Student: How does a binder grip a sheet where greasy side chains lie among lysines and glutamates? The target is small ribosomal subunit protein bS6 from Desulfobulbaceae.

Target sequence: MRNYESVIIVRPSAGSEAELTGVIDKYSGVITAHEGEIGGVDRWGLKKLAYPISKETQGVYLLFRYTTSPDGIKELERLLRIDDRILKFLTVKLTGEEAPFTPSEDEGGNGDEEAAGDEAEGNDNNEDNGEDNA

Starting 65-residue minibinder: DNEVVRRLKALGEERPEIRILIRYAKNILAGEPMGYSWEELREWAIIFELPKAAEIVYEEWLASQ

Computed backbone of the complex, before any changes:
């Protein structure tokens, strides 16, 4: 369980806000399915490429900041490689405390003053801890 | 810091593209087993349109051969 950042370049025809949201949702789901957590996704916008990639001269850049398992990285990159919307990607492992993502393990009190209301907001889906019926 | 990391930081560590390049370089230097290479790092410096970063990485790549 380590901190990672991935730069993902999306082809311009899949760069509308709705399609980018779909890309973000798909890959966030892959990360969380492997016990990962999303710290955030930065949208860098449409940029020219220094050289053509898959015949595209521009791409829409996303930066994912997240944690996941080594298996999560393998599956993430496997899926990115076969997704026709994705022109190129790069994943870097963050070592030490230089990660922008902050896990909330020991920071439970960190959102406590705020979380009292917000947790009721979206967490009443009985499945988020439904496995606990154990 | 390694010389490459120091030179990359001097380009503006607050810029997210530079920070990613620095992180990648640190992965190479730490021997991280994810297939990191100076060649790929230089390619991404070019993709990010950071020619000074690309030169710094290229010089390190030549020195490492």
């Amino acid at each position: 369980m380590r901190n990672y950042e991935s730069v993902i370049i999306v082809r311009p025809s899949a760069g509308s806000e709705a399609e980018l949201t779909g890309v973000i949702d798909k890959y966030s789901g892959v990360i969380t399915a492997h016990e990962g957590e999303i710290g955030g996704v930065d949208r860098w916008g449409l940029k020219k490429l220094a050289y053509p990639i898959s015949k595209e001269t521009q791409g829409v850049y996303l930066l994912f900041r997240y944690t996941t398992s080594p298996d999560g990285i393998k599956e993430l990159e496997r899926l990115l490689r076969i997704d026709d919307r994705i022109l190129k990607f790069l994943t870097v492992k963050l070592t030490g405390e230089e990660a922008p993502f902050t896990p909330s393990e020991d920071e439970g009190g960190n959102g406590d003053e705020e979380a009292a209301g917000d947790e009721a907001e979206g967490n009443d889906n009985n499945e988020d801890n439904g496995e606990d019926n154990a | 810091d390694n010389e490459v990391v120091r030179r990359l930081k001097a380009l503006g560590e607050e810029r997210p593209e530079i920070r990613i390049l620095i992180r990648y370089a640190k992965n190479i230097l730490a021997g991280e087993p994810m297939g990191y290479s100076w060649e790929e790092l230089r390619e991404w410096a070019i993709i990010f349109e950071l020619p000074k970063a690309a030169e710094i990485v290229y010089e390190e790549w030549l020195a490492s051969q």

Tutor: It has to cover the nonpolar patches without stranding charges. The binder starts with its second and third helices against the sheet and the loop between them beside target Lys93. All structures and changes in binding here are computed, not measured. Each round mutates the reference, the best binder so far.

Student: What happens with Glu32Asp and Met34Pro?

Tutor: They give a predicted gain and become part of the reference. Asp32 keeps the glutamate's salt bridge to target Lys93, while Pro34 gives up a marginal contact with target Ile73. The pose shifts, bringing binder Pro33 against Lys93. A stiffer loop may help, but neither mutation can take the credit alone.

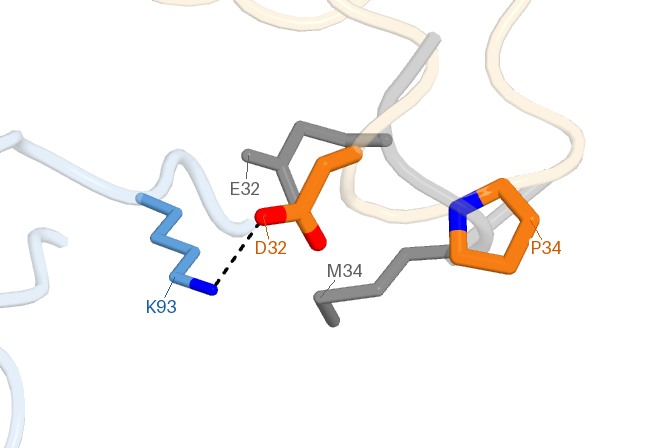
Glu32Asp and Met34Pro near target Lys93, with the old binder overlaid on the new pose, old side chains gray, new ones orange and target residues blue. Dashes in these pictures mark polar contacts in a single prediction; the text follows the consensus of the predictions, so the two can differ.

Student: And Arg6Asp with Pro33Val?

Tutor: The predicted loss is large, so both are dropped. Position 6 has no steady target contact either way, but Val33 only grazes target Lys93, where proline packed. Losing proline's rigidity could matter, as could the charge reversal in the first helix.

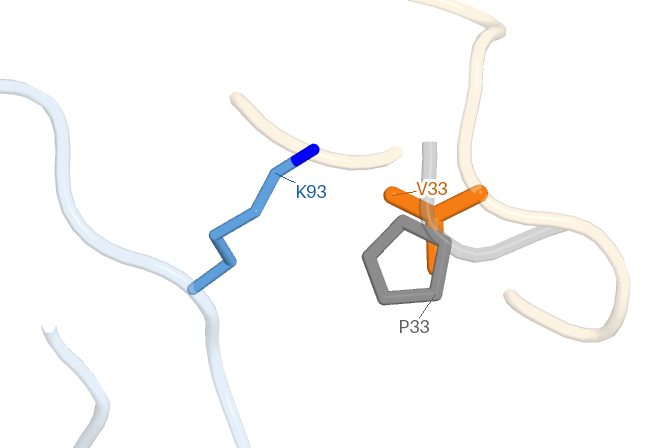
Pro33Val beside target Lys93.

Student: What about Glu17Gln and Glu49Gly?

Tutor: They are predicted to be tolerated, with no advantage, so the reference stays. Although the pose shifts, Gln17 rests on target Trp44 as glutamate did, suggesting that this contact needs no charge. Gly49 loses only a faint touch on target Lys48.

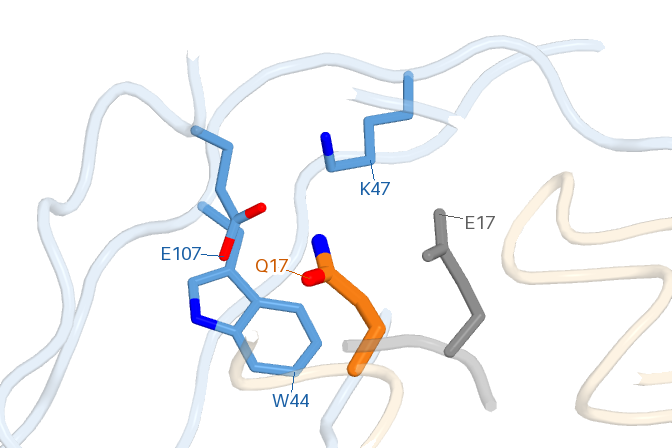
Glu17Gln with target Trp44, Lys47 and Glu107.

Student: How do Ala10Gly, Glu17Leu and Pro33Ala fare?

Tutor: The modelled interaction gets much weaker. Leu17 still packs on target Trp44 and position 10 stays clear of the target, but Ala33 loses target Lys93. The shifted pose adds contacts with target Ala50 and Tyr51 while losing packing from binder Asp32, Trp44 and Phe48. Replacing Pro33 is again suspect, though glycine may also loosen the first helix.

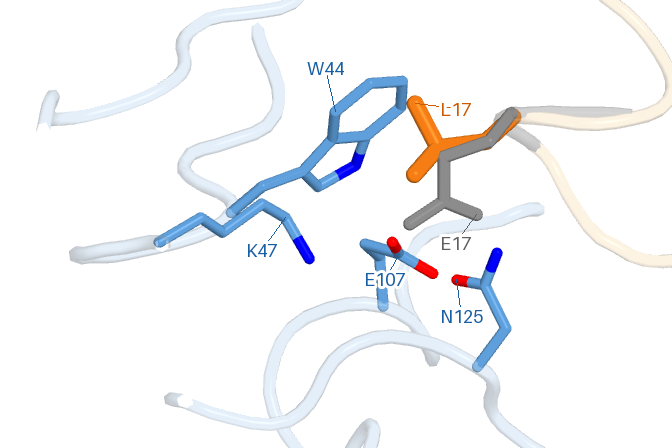
Glu17Leu near target Trp44 and Lys47, with the old binder overlaid on the new pose.

Student: What do Arg19Lys and Tyr36Gln do?

Tutor: Their predicted effect is negative. Binder Tyr36 packs on target Thr91 and hydrogen-bonds to its backbone, whereas the shorter glutamine hardly reaches it. That is the likelier cause, since neither residue at 19 makes steady contact here. New packing of binder Ile46 on target Tyr51 does not compensate.

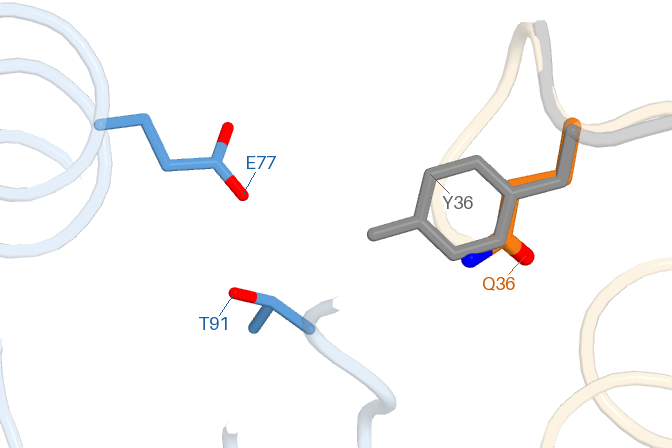
Tyr36Gln with target Glu77 and Thr91.

Student: And Arg23Ile, in the second helix?

Tutor: This is predicted to be advantageous, and the reference takes it on. Arginine lay against target Val92, Leu94 and Glu98. Isoleucine keeps the two hydrophobic partners, which probably suit it better than they suit a charged residue. The pose also shifts: binder Arg19 gains a salt bridge to target Glu5, while binder Trp44 leaves target Val7.

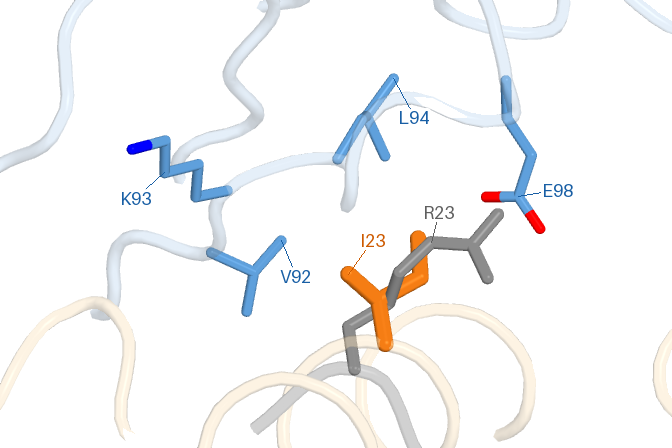
Arg23Ile with target Val92, Lys93, Leu94 and Glu98.

Student: What comes of Tyr36Trp?

Tutor: A large predicted loss. Tryptophan scarcely meets target Thr91, and the backbone hydrogen bond disappears. As glutamine misses it too, tyrosine's particular reach and hydroxyl seem to be what fits.

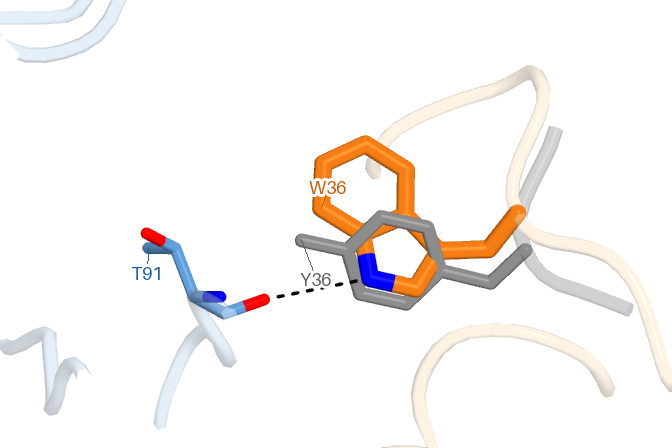
Tyr36Trp beside target Thr91.

Student: And Asn27Trp?

Tutor: It is predicted to be very damaging. Like asparagine, Trp27 packs on target Lys93 and hydrogen-bonds to its backbone, and it adds target Thr95. Binder Ile47 even gains a backbone hydrogen bond to target Tyr61. But binder Asp32 and Pro33 both lose Lys93, salt bridge included, so the bulky ring may crowd out the loop.

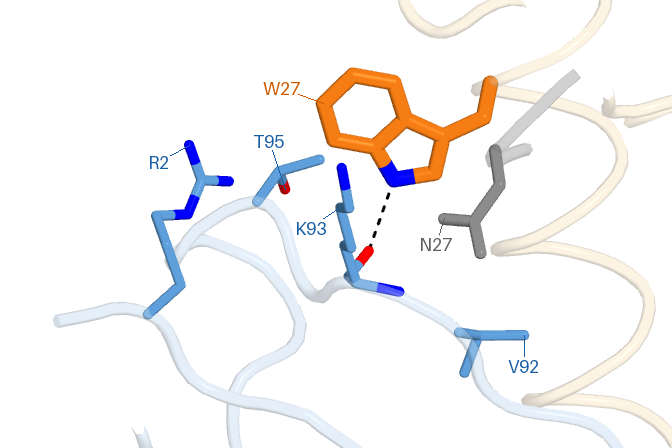
Asn27Trp with target Arg2, Val92, Lys93 and Thr95.

Student: How about Asp32Glu with Trp44Ile?

Tutor: The predicted effect is strongly negative. Glu32 retains the salt bridge to target Lys93. Binder Trp44, in the third helix, spans target Ile9, Lys88, Phe89 and Leu90, but isoleucine covers only Lys88 and Leu90. Binder Phe48 also loses the target's own Trp44, although binder Ile47 picks up target Ile53.

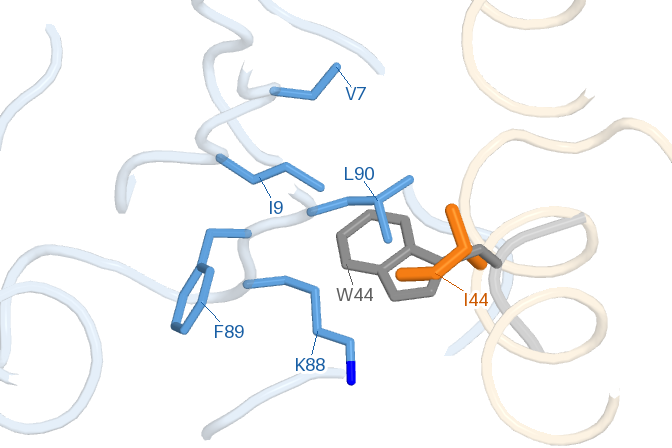
Trp44Ile with target Val7, Ile9, Lys88, Phe89 and Leu90.

Student: What of Arg19Trp and Asn27Glu?

Tutor: Together they bring a large predicted loss. Trp19 packs on target Ala99, Pro100 and Phe101 but forfeits the salt bridge to target Glu5. Glu27 still touches target Lys93 but, having no side-chain donor, loses the backbone hydrogen bond. Packing from binder Asp32, Pro33 and Tyr36 goes too. Either mutation could be responsible.

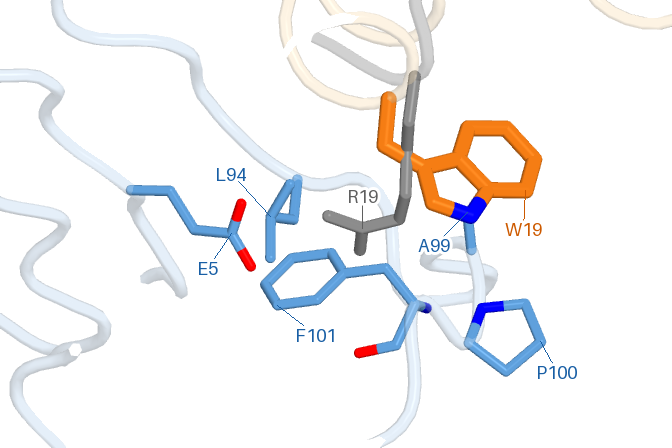
Arg19Trp with target Glu5, Leu94, Ala99, Pro100 and Phe101.

Student: And Asp32Glu alone?

Tutor: The prediction is essentially unchanged, so Asp32 stays. Both acids pack on target Lys93 and pair with its charge. This points to Trp44Ile as the harmful half of the earlier pair.

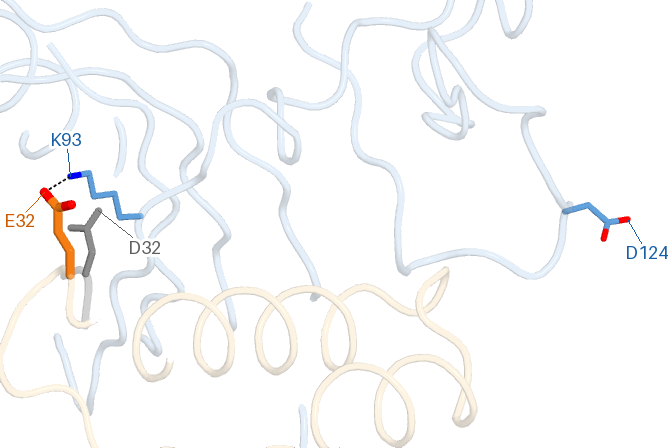
Asp32Glu with target Lys93 and Asp124.

Student: What about Ile20Leu and Lys26Arg?

Tutor: Their predicted effect is neutral, and neither is kept. Leu20 holds target Leu63 and trades target Val7 and Val92 for target Trp44, one greasy surface for another. Arg26 loses the lysine's salt bridge to target Glu98, which suggests that bridge is dispensable, unless the two effects cancel.

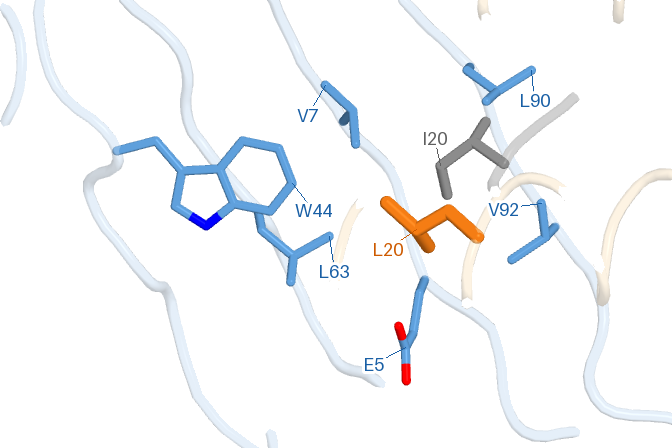
Ile20Leu with target Val7, Trp44, Leu63 and Val92.

Student: And Glu49Asp?

Tutor: There is no appreciable predicted gain or loss, and the reference stands. The shorter acid lets go of target Ala50, while binder Ile47 gains a backbone hydrogen bond to target Tyr61. As with glycine earlier, this loop position seems undemanding.

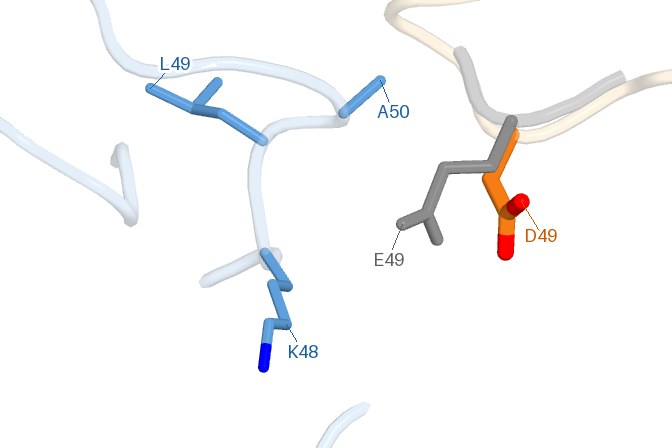
Glu49Asp with target Lys48, Leu49 and Ala50.

Student: How do Tyr24Met, Pro34Gln and Trp44Phe do?

Tutor: The modelled interaction becomes far weaker. Met24 keeps target Leu90 and Val92, Gln34 newly touches target Lys93, and Phe44 keeps tryptophan's partners except target Ile9. In the shifted pose, more of the binder gathers on Leu90, but binder Asp32 and Pro33 stop packing on Lys93, and binder Phe48 leaves target Trp44. The blame cannot be divided.

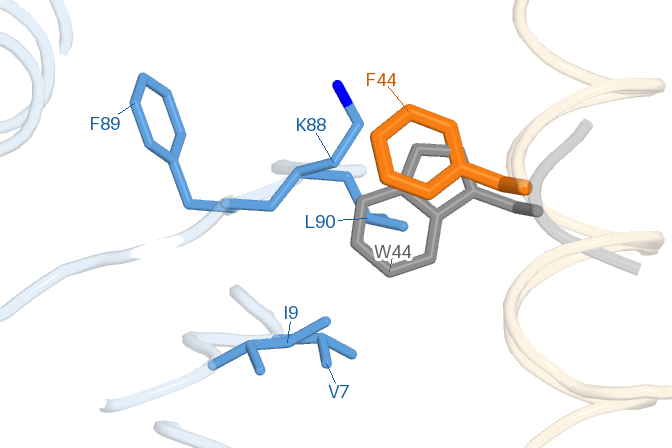
Trp44Phe with target Val7, Ile9, Lys88, Phe89 and Leu90.

Student: And Glu43Leu with Trp44Met?

Tutor: They are predicted to be damaging. Leucine cannot replace the glutamate's hydrogen bond to target Tyr51 or its salt bridge to target Lys88. Met44 misses target Ile9 and Phe89, and binder Phe48 again loses target Trp44. All three replacements of binder Trp44 lose Ile9, suggesting that the broad indole is needed to span this patch.

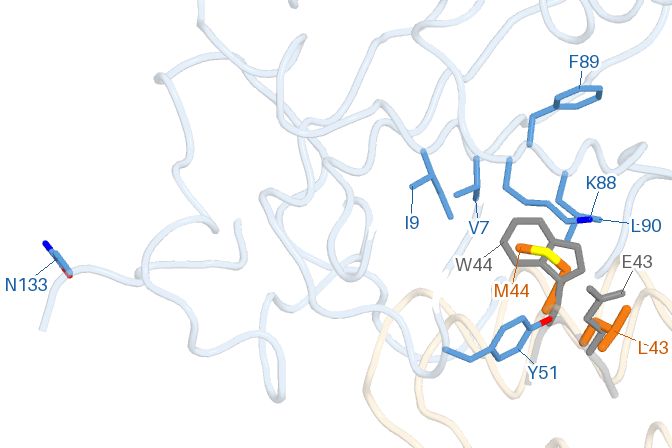
Trp44Met and Glu43Leu with target Ile9, Tyr51, Lys88, Phe89 and Leu90.

Student: What happens with Asn2Ser, Val5Ile and Arg15Asn?

Tutor: The modelled interaction gets stronger, and all three enter the reference. None of these positions holds a steady target contact before or after, so the contacts offer no explanation.

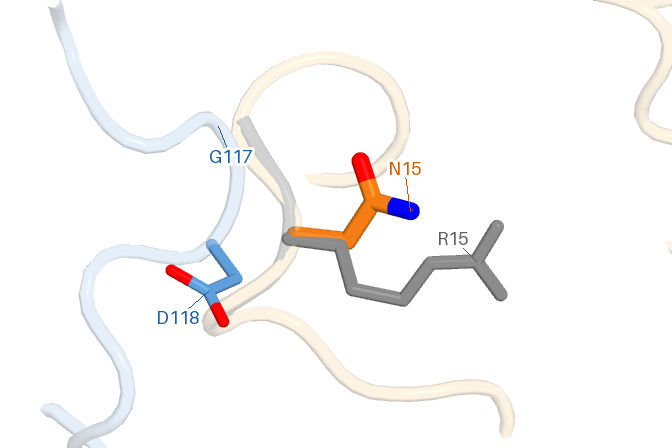
Arg15Asn with target Gly117 and Asp118, the old binder overlaid on the new pose.

Student: And Ile47Val?

Tutor: It is predicted to be tolerated, without a gain, so isoleucine remains. Valine packs on the same target Tyr51 and Lys88, and the extra carbon appears to add little.

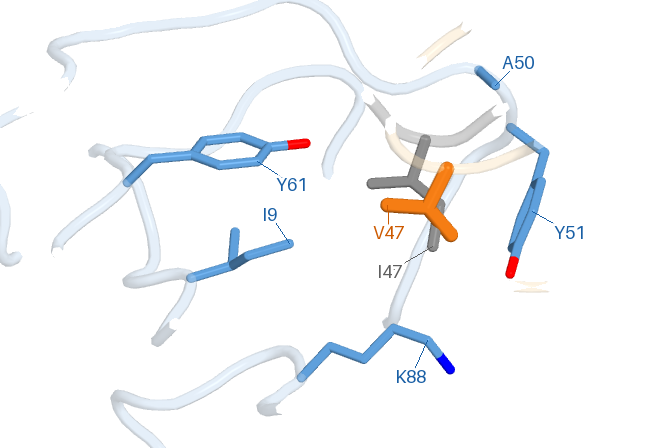
Ile47Val with target Ile9, Ala50, Tyr51, Tyr61 and Lys88.

Student: What does Asp32Tyr do?

Tutor: Its predicted effect is sharply negative. Tyrosine packs on target Lys93 but cannot form the salt bridge, and binder Pro33 loses its contact there. Since glutamate serves as well as aspartate, negative charge is probably what counts, though bulk may also interfere.

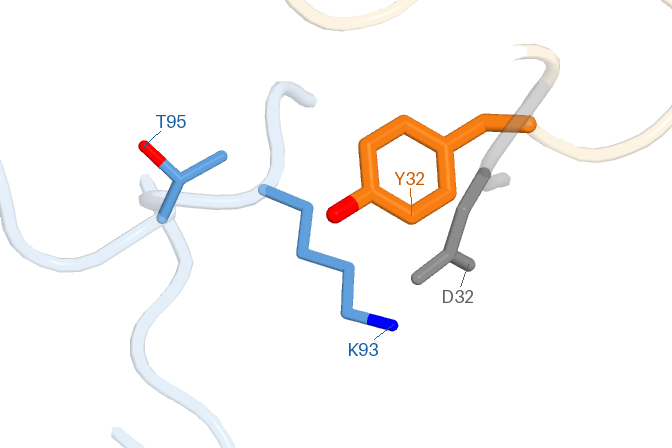
Asp32Tyr with target Lys93 and Thr95.

Student: And Asp1Tyr, Glu14Leu and Arg19Met?

Tutor: The result is a large predicted loss. Positions 1 and 14 make no steady target contact in either form. Met19 packs on target Phe101 in place of the salt bridge to target Glu5, and binder Ile20 loses target Leu63. This echoes Arg19Trp, though neither mutation appears alone.

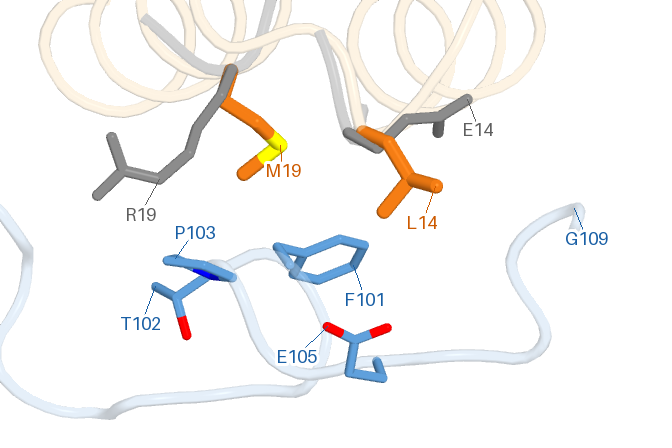
Arg19Met and Glu14Leu near target Phe101, Pro103 and Glu105, with the old binder overlaid on the new pose.

Student: Which design comes out best?

Tutor: The one carrying Asn2Ser, Val5Ile, Arg15Asn, Arg23Ile, Glu32Asp and Met34Pro. It shows a large predicted gain over the start, and its interface is modelled with confidence.

Final sequence: DSEVIRRLKALGEENPEIRILIIYAKNILAGDPPGYSWEELREWAIIFELPKAAEIVYEEWLASQ

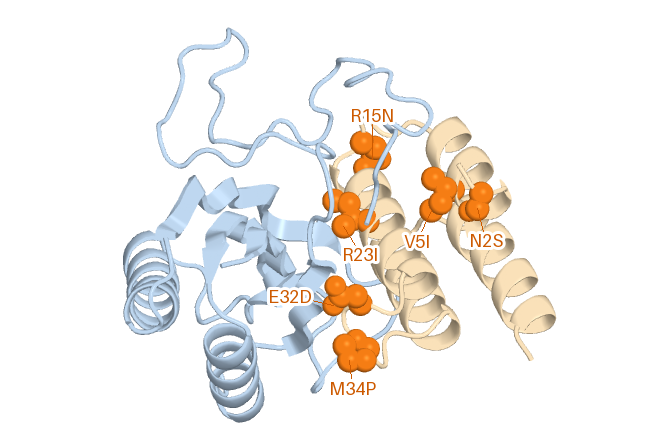
The whole final complex, with the target pale blue, the binder pale orange and side chains that differ from the start as orange spheres.

Student: So what does this target want from a binder?

Tutor: The predictions favor a hydrophobic center with well-fitted polar contacts around it. Binder Trp44 covers target Ile9, Lys88, Phe89 and Leu90, and Ile23 suits target Val92 and Leu94. Binder Tyr24 and Phe48 add aromatic packing, though neither is varied alone, and positions 20 and 47 accept similar aliphatic residues.

At target Lys93, they favor an acid at binder position 32, a compact hydrogen-bond donor like Asn27, and probably Pro33. Binder Tyr36 is preferred for reaching the backbone of target Thr91. With less certainty, they support binder Arg19 facing target Glu5, and binder Glu43 facing target Tyr51 and Lys88.

They argue against shrinking binder Trp44, putting bulky rings at 27 or 32, replacing Tyr36, or swapping those charged partners for grease.